# Shaping a minibinder against a prevent-host-death family protein

The target is a prevent-host-death family protein from Actinomycetes, possibly a single domain of it.

Target sequence: MVTPTVPFSDLSKHSKRVAETLDRVHRVHVKRRDGEDLFISTARHDRQREETADVAARMVAALLASDEGVRAILHALPAVFPWVRHLSLDETQEFVQELVEATRDAVDLDVHATLHRVIVEWRATARILADPALTAQLTRALPDEDHGEVVVL

Starting design, an 82-residue minibinder: MTEKEKERIELFKRRIKRLEDLEKMLYKLRYRYEKLKEESGDNGEEYEEKIEEVDELIKDIKSMKKRAKERFERFLEKIENQ

Predicted starting complex, target first:
């Protein structure tokens, strides 16, 4: 379902219309001229989203407690994040642990920036490691006076 | 402290060290692009874009390092509270 967008002034000028929209779709995107956009949702919808995310995070954490569960998550991970193939096994496991923690923090603290940041930053790491010239340079160590060849990103 | 806990501590240390090494490499790459920009004269805009990309990567790596250190601290606190 697409979240409808209304201007911030609708909250005062068309408050009944906004309330009727919330009764129907439970979440509305509010566009602001002089600040970051807002979302307004009913409390029940917000709680349901938080509880569902918490259950999902707990299910992943439970899978991580066994060798079979870890294998299943690691097997499925490339379908969601194809770039993980450039990470080592240890790095991929750390990425999964960070995803679980960030999902729980998003639910508990009502903040999504950490989850997004984890995904973006691990992807950036994978892009660096996918570059053979950079990877070779890391293997040779980085002495203070070694200015090896310039690597094109 | 169990053997598994000792192994996890070493993994955290290796993770943080790897991020430090990546950061150092990125600063050296940035330095090389700055020198190429100076040598290029009027062709510097290409190198400015590359420097900007490297600066974004440095920001990302620093953020990952901070988070890794915070996760390590929480792990150590968890062990102490057992």
């Amino acid at each position: 379902m697409v979240t409808p967008t209304v201007p911030f002034s609708d909250l005062s000028k068309h408050s009944k219309r906004v309330a009727e929209t919330l009764d129907r779709v439970h979440r509305v995107h509010v566009k602001r001229r002089d600040g970051e956009d807002l979302f307004i949702s009913t409390a029940r919808h917000d709680r349901q989203r938080e509880e569902t995310a918490d259950v999902a995070a707990r299910m992943v954490a439970a899978l991580l407690a066994s060798d079979e569960g870890v294998r299943a998550i690691l097997h499925a991970l490339p379908a969601v994040f194809p770039w993980v193939r450039h990470l080592s096994l240890d790095e991929t496991q750390e990425f999964v642990q960070e995803l679980v923690e960030a999902t729980r923090d998003a639910v508990d603290l009502d903040v999504h920036a950490t989850l997004h940041r984890v995904i973006v930053e691990w992807r950036a790491t994978a892009r660096i490691l996918a570059d053979p010239a950079l990877t070779a340079q890391l293997t040779r160590a980085l002495p203070d006076e070694d200015h090896g060849e310039v690597v094109v990103l | 402290m169990t053997e598994k806990e000792k192994e996890r501590i070493e993994l955290f240390k290796r993770r943080i060290k790897r991020l430090e090494d990546l950061e150092k490499m990125l600063y050296k790459l940035r330095y090389r692009y700055e020198k190429l920009k100076e040598e290029s004269g009027d062709n510097g805009e290409e190198y400015e874009e590359k420097i900007e990309e490297v600066d974004e990567l440095i920001k990302d790596i620093k953020s990952m390092k901070k988070r890794a250190k915070e996760r390590f601290e929480r792990f150590l606190e968890k062990i102490e509270n057992q």

The effects on binding described here are plausible, but structures and outcomes alike are computed, not measured.

The binder lays two helices against a largely helical site. Its Arg8, Arg18, Arg67, Arg71 and Arg74 form salt bridges with an acidic patch made of the target's Glu91, Glu94, Glu98, Glu101 and Glu121. Binder Arg15 and Met64 rest on target Trp122, while binder Leu26, Leu57 and Ile61 gather around target Ile128.

Each trial applies several substitutions to the baseline, the best design so far. Substitutions are always in the binder.

## 1. What do Arg8→Gln, Ser63→Gly and Arg71→Glu do?

The modelled interaction gets weaker, and the starting design remains the baseline. The binder takes a different pose, without the arginines' salt bridges to target Glu94 and Glu101 or the serine's hydrogen bond to Glu121. Gln8 hydrogen-bonds to target Glu101 and Glu71 pairs with target Arg117, apparently too little compensation.

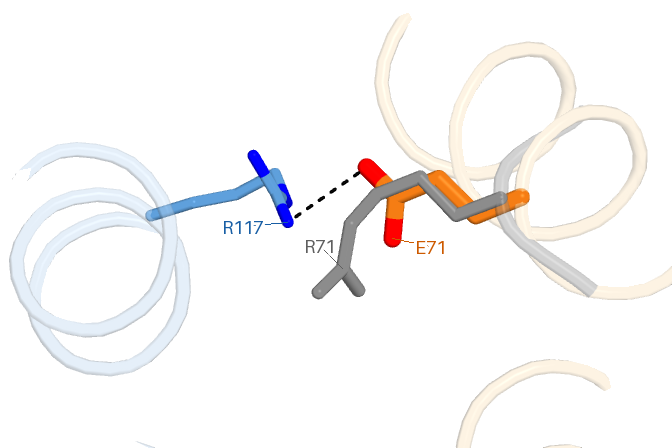
Arg71→Glu near target Arg117, with the old binder laid onto the new pose; in close-ups the old side chain is gray, the new one orange and target residues blue. Here and below, any dashes link polar atoms that lie close in one sampled model; the text goes by what most predictions agree on, which may be fewer bonds.

## 2. How does the design fare with Leu11→Trp, Arg32→Lys and Met64→Phe?

It is more likely to bind, by the model, and becomes the baseline. Leu11 only grazed target Asp90, whereas Trp11 hydrogen-bonds to it and lies against Glu94. Phe64 keeps methionine's packing on target Glu121 and Trp122 and adds a backbone hydrogen bond to Glu121. Lys32 has no lasting contact.

As the pose shifts, binder Arg15 and Arg71 gain salt bridges to target Glu91 and Glu98 respectively, and binder Arg74 loses its own. Binder Asp60 also escapes the like charge of target Glu121. Any of these gains could contribute.

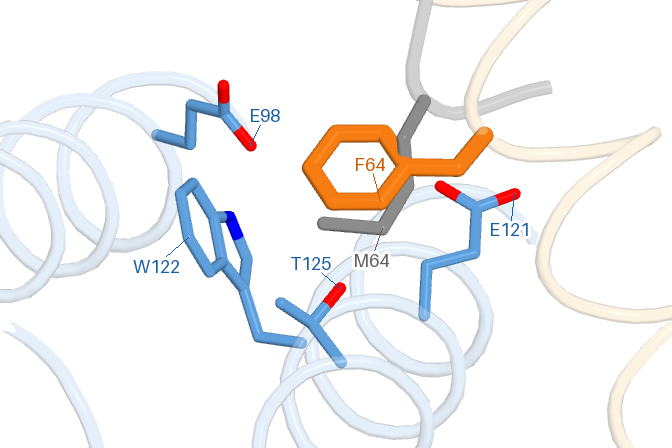
Met64→Phe beside target Glu98, Glu121, Trp122 and Thr125.

## 3. What follows from Arg18→Thr, Leu22→Ile and Asp60→Glu?

The modelled interaction is about as strong as before, so the baseline stays. Thr18 gives up the salt bridge to target Glu91, while Ile22 turns a glancing contact into packing on target Ile128 and Leu138. These may offset each other. Glu60 sits on target Val120 and Ala124 as aspartate did.

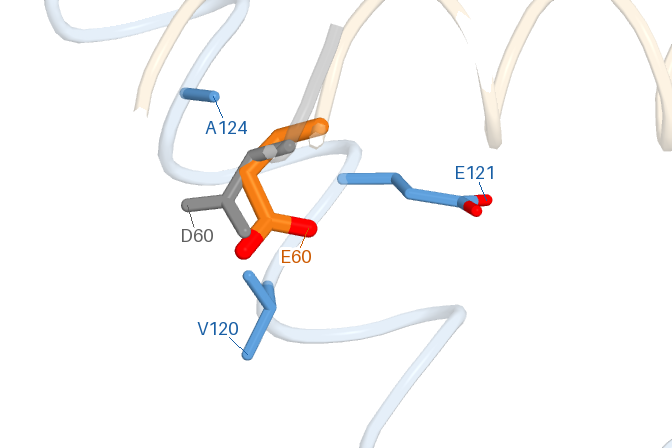
Asp60→Glu beside target Val120, Glu121 and Ala124.

## 4. What happens with Arg8→Glu, Phe64→Lys and Arg71→Asn?

Binding becomes far less likely, by the model, and the baseline stands. No reliable pose emerges. Both arginines had paired with target Glu94, and Phe64 had covered target Trp122. Removing those pairings and bringing an acid toward the acidic patch plausibly hurts.

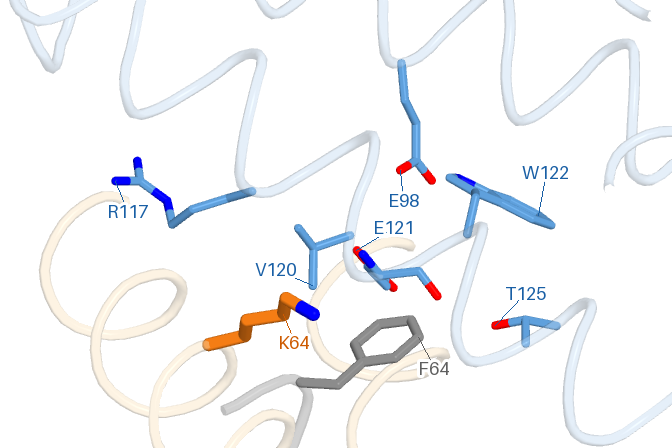
Phe64→Lys with target Glu98, Arg117, Glu121 and Trp122.

## 5. How do Trp11→Phe, Leu26→Ser and Arg67→Leu play out?

They make the modelled interaction much weaker and are dropped. Leu67 touches target Arg117 but cannot replace arginine's salt bridges to Glu98 and Glu121. In a shifted pose, small, polar Ser26 scarcely reaches target Ile128, and binder Ile61 leaves it too. Phe11 lacks tryptophan's hydrogen bond to target Asp90 and moves onto Gln97, Glu98 and Glu101.

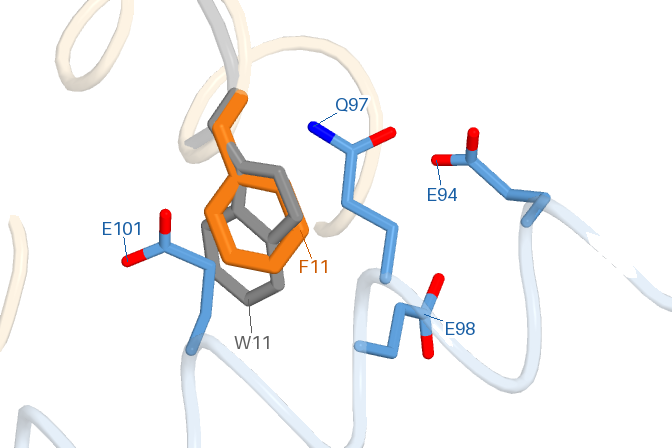
Trp11→Phe near target Glu94, Gln97, Glu98 and Glu101, with the old binder laid onto the new pose.

## 6. What comes of Asp21→Glu, Lys28→Arg, Ser63→Asn and Arg71→Ile?

This variant is far less likely to bind, by the model, and is set aside. In a different pose, Asn63 loses serine's hydrogen bonds to target Arg117 and Glu121, and Ile71 loses the salt bridges to Glu94, Glu98 and Glu101. Those losses probably dominate, since Glu21 stays out of contact and Arg28 merely brushes target Leu134.

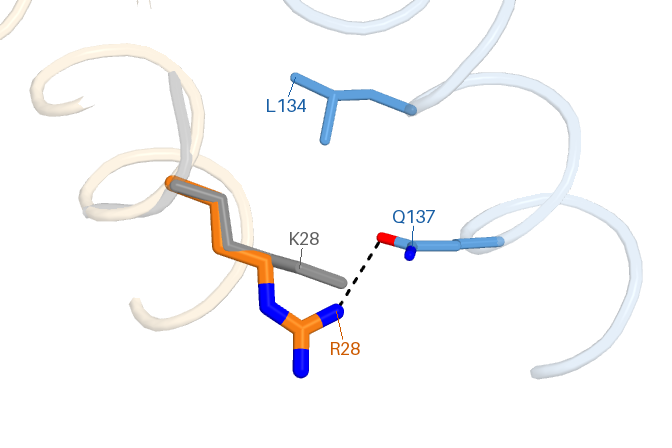
Lys28→Arg near target Leu134 and Gln137, with the old binder laid onto the new pose.

## 7. Where do Leu57→Met, Asp60→Met, Arg67→Tyr and Arg71→Asn lead?

The modelled interaction weakens sharply, leaving the baseline in place. The binder sits differently, and neither Tyr67 nor Asn71 holds any contact, so much of the charge pairing with the target's glutamates is gone. Met57 keeps target Ala124 but loses Ile128, and Met60 keeps only Val120.

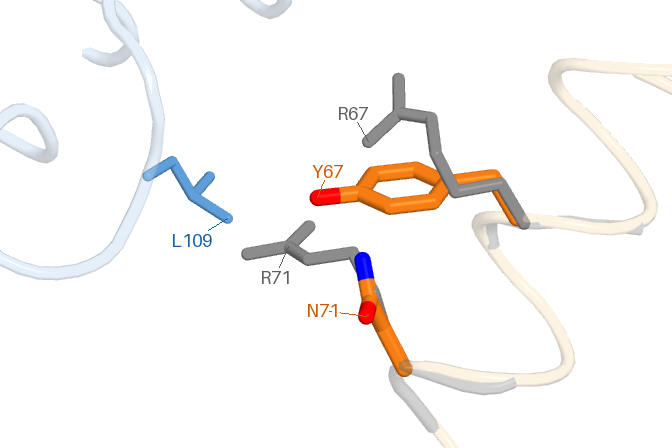
Arg67→Tyr and Arg71→Asn with target Leu109, the old binder laid onto the new pose.

## 8. What is the effect of Arg18→His, Met25→Thr, Leu26→Arg and Phe64→Trp?

By the model, the design is much less likely to bind, and it is discarded. With no dependable pose, explanations are tentative. Arg26 puts a charge where leucine met the target's hydrophobic Ile128, and Trp64 may crowd target Trp122. His18 and Thr25 shorten side chains that reached target Glu91 and Leu138.

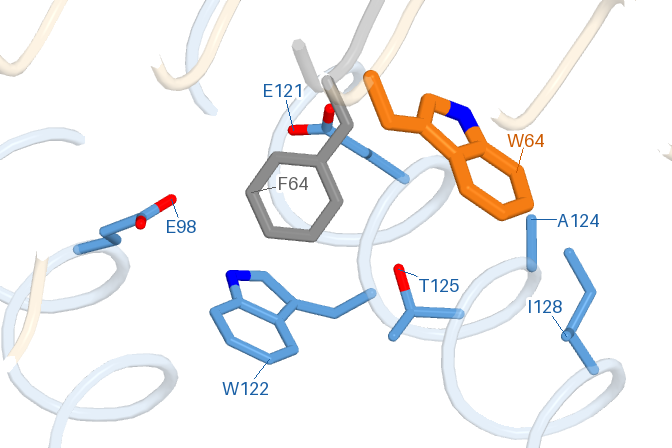
Phe64→Trp with target Glu121, Trp122, Thr125 and Ile128.

## 9. What about Leu22→His, Leu26→Phe, Phe64→Leu and Arg71→Ser?

The modelled strength is essentially unchanged, and the baseline is retained. The pose, however, is different. His22 hydrogen-bonds to target Glu121 and Thr125 and takes over the packing on Trp122, while Leu64 moves to target Arg117 and Val118. Phe26 covers target Ala124 as well as Ile128, and Ser71 trades salt bridges for a hydrogen bond to target Asp105. Another arrangement can apparently make up for losing binder Arg71.

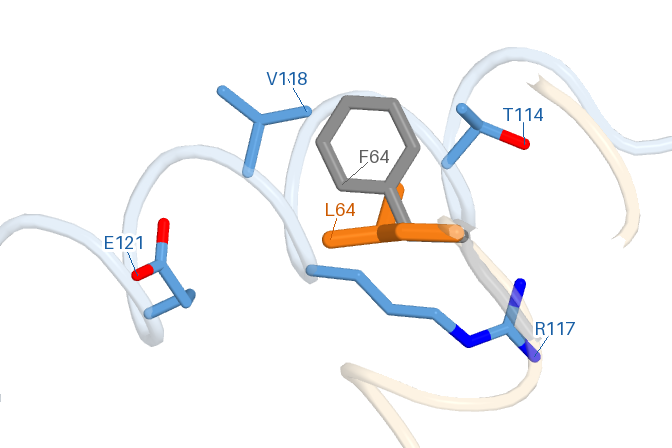
Phe64→Leu near target Thr114, Arg117, Val118 and Glu121, with the old binder laid onto the new pose.

## 10. What results from Arg8→Leu, Leu26→Met and Leu57→Phe?

A far weaker modelled interaction results, with no trustworthy pose, so none is kept. Leu8 cannot form arginine's salt bridge to target Glu94. Both replaced leucines had packed on target Ile128, and reshaping them together may spoil that fit.

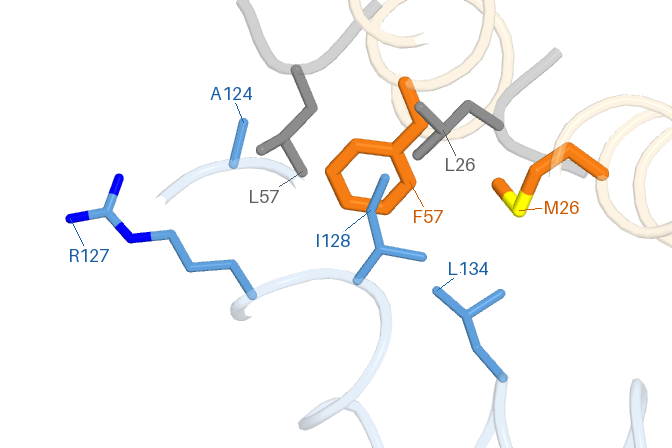
Leu57→Phe and Leu26→Met with target Ala124, Arg127, Ile128 and Leu134.

## 11. How does the binder respond to Arg18→Pro, Asp21→Val, Leu26→Ile and Arg71→Asn?

It becomes far less likely to bind, by the model, and the baseline holds. No convincing pose is found. Proline may disrupt the first helix, and Asn71 lacks the charge that engaged target Glu94, Glu98 and Glu101. Ile26 alters a contact with target Ile128, while position 21 had no contact to lose.

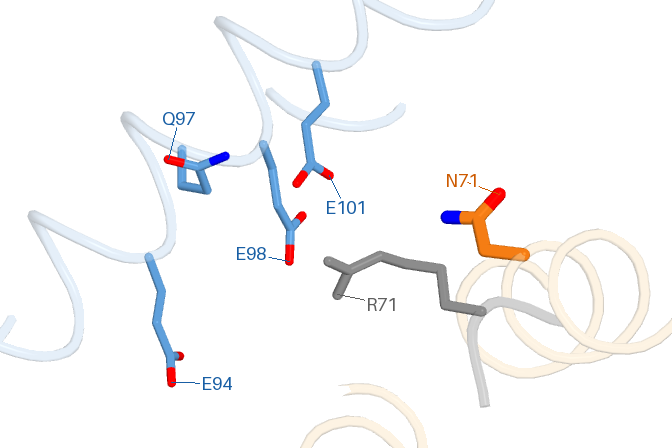
Arg71→Asn with target Glu94, Gln97, Glu98 and Glu101.

## 12. What do Leu57→Ile, Ser63→Gln and Phe64→Arg bring?

The modelled interaction gets much weaker, and they are not carried forward. The pose is uncertain. Arg64, like lysine earlier, places a charge where a ring lay on target Trp122. Gln63 may be too long for serine's hydrogen bonds to target Arg117 and Glu121, and Ile57 may fit target Ala124 and Ile128 less well.

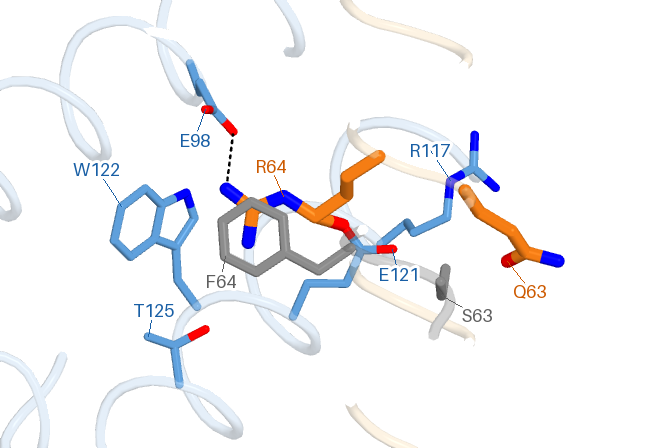
Phe64→Arg and Ser63→Gln with target Arg117, Glu121, Trp122 and Thr125.

## 13. What happens with Lys4→Glu, Trp11→Phe, Arg15→His and Leu22→Phe?

The modelled interaction gets stronger, and this design becomes the baseline. Where leucine made only light contact, Phe22 nestles against target Thr125, Ile128, Leu129 and Leu138, a largely hydrophobic surface suited to a ring. Phe11 gives up a hydrogen bond but packs along target Asp90, Glu91 and Glu94, suggesting it was not the main problem in trial 5.

His15 stays on target Trp122 without arginine's salt bridge to Glu91, and Glu4 makes no steady contact. Elsewhere, binder Arg14 pairs with target Asp90, binder Arg8 hydrogen-bonds to target Gln97, and binder Met25 reaches target Leu134. No single substitution can take the credit.

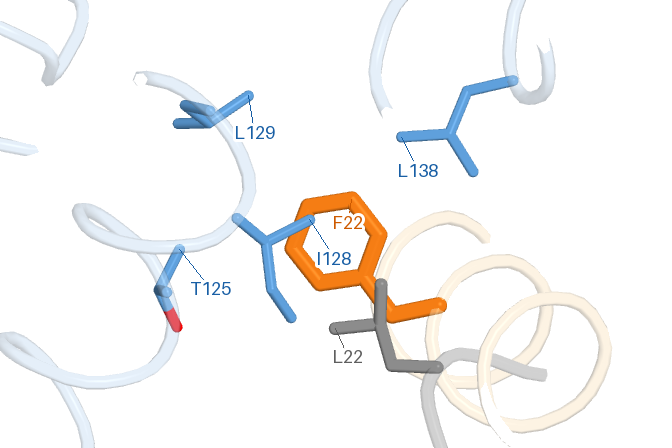
Leu22→Phe with target Thr125, Ile128, Leu129 and Leu138.

## 14. What follows Arg8→Lys, Tyr27→Asp and Arg67→Leu?

The design is far less likely to bind, by the model, so the baseline stays. Lys8 preserves the contacts with target Glu94 and Gln97, and position 27 has no steady contact before or after. That points to Leu67, which loses the salt bridges to target Glu98 and Glu121, though Asp27 could also unsettle the binder's fold.

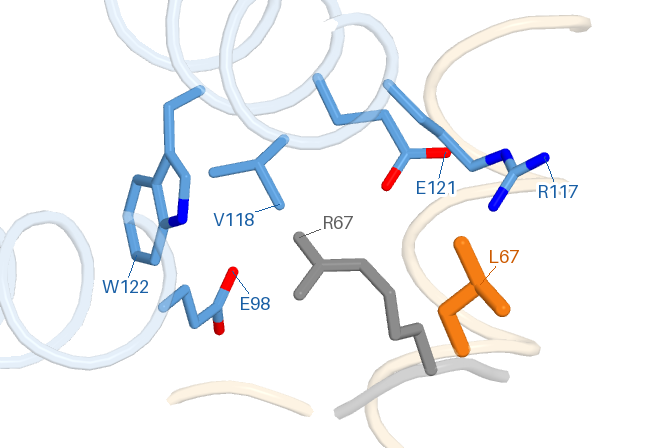
Arg67→Leu with target Glu98, Arg117, Val118 and Glu121.

## 15. How does the design do with Phe22→Leu, Lys28→Gln and Asp60→Ala?

Its modelled interaction holds about steady, and the baseline is unchanged. Leu22 keeps only target Ile128, Ala60 loosens its contact with target Ala124, and position 28 remains marginal. A shifted pose brings binder Leu26 onto target Ile128 and binder Ser63 and Arg67 against target Arg117, perhaps compensating. Phe22 therefore seems replaceable.

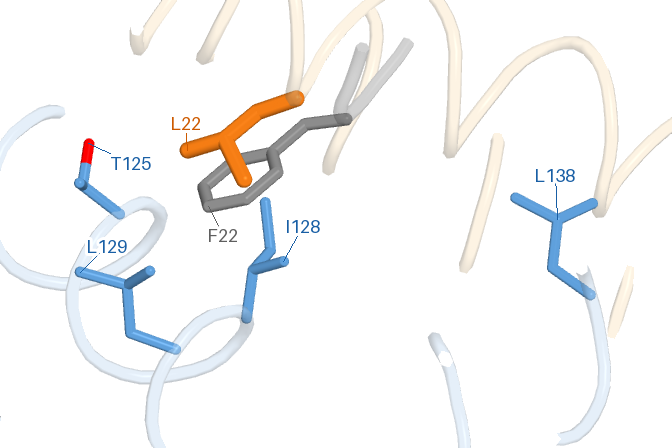
Phe22→Leu with target Thr125, Ile128, Leu129 and Leu138.

## 16. What comes of Asp21→Ser, Phe22→Met, Met25→Gly and Lys62→Arg?

Binding is about equally likely, by the model, and the baseline remains. Flexible, hydrophobic Met22 covers the same target residues as phenylalanine. Gly25 gives up packing on target Leu134, Gln137 and Leu138, but binder Leu29 picks up Leu134, possibly softening the loss. Ser21 only skims the target, and Arg62 makes no lasting contact.

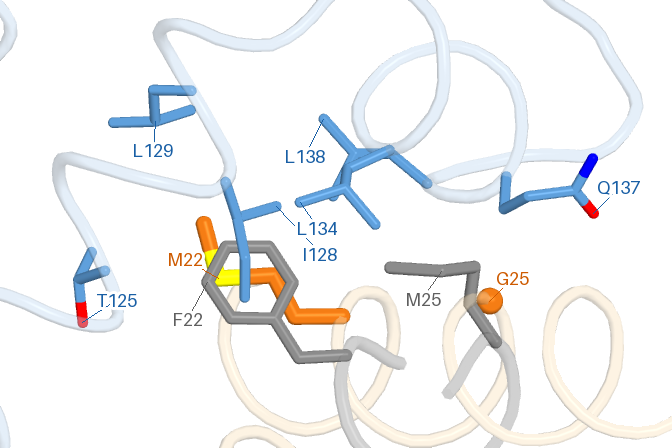
Phe22→Met and Met25→Gly with target Thr125, Ile128, Leu129, Leu134, Gln137 and Leu138.

## The best design and what the target favors

The best design comes from trial 13. Relative to the start, it carries Lys4→Glu, Leu11→Phe, Arg15→His, Leu22→Phe, Arg32→Lys and Met64→Phe. It is far more likely to bind, by the model, and its interface is predicted with confidence.

Final sequence: MTEEEKERIEFFKRHIKRLEDFEKMLYKLRYKYEKLKEESGDNGEEYEEKIEEVDELIKDIKSFKKRAKERFERFLEKIENQ

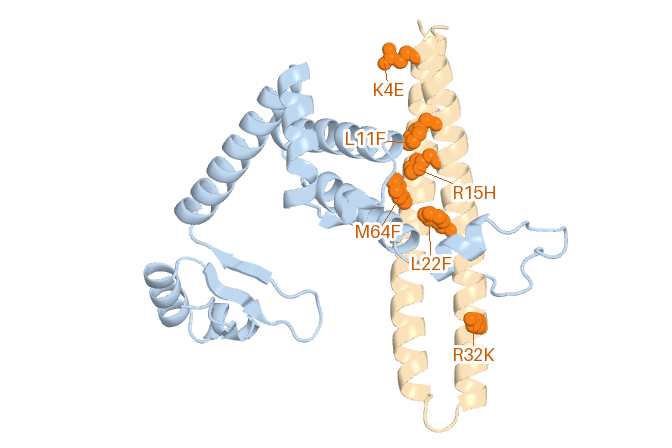
The whole final complex, with the target pale blue, the binder pale orange and side chains that differ from the start as orange spheres.

The predictions favor positive charge at binder positions 8, 67 and 71, facing the target's Glu94, Glu98, Glu101 and Glu121. Every variant lacking Arg67 has a much weaker modelled interaction, and losing Arg71 is tolerated only in a different pose. Binder Arg14 and Arg18 extend the pairing to target Asp90 and Glu91, though Arg18 appears dispensable.

They also favor an aromatic ring at binder position 11 along target Glu94, phenylalanine at 64 on target Trp122, and a small hydrogen-bonding serine at 63 beside target Glu121. Around target Ala124, Ile128 and Leu138, hydrophobic side chains suit binder positions 22, 26, 57 and 61, with phenylalanine or methionine giving broad coverage at 22. Positions 25 and 60 look more forgiving.

As every trial combines substitutions, the cautions are inferences. The predictions argue against proline within a helix, polar or charged residues at 26, positive charge at 64, and stripping the arginines that face the acidic patch.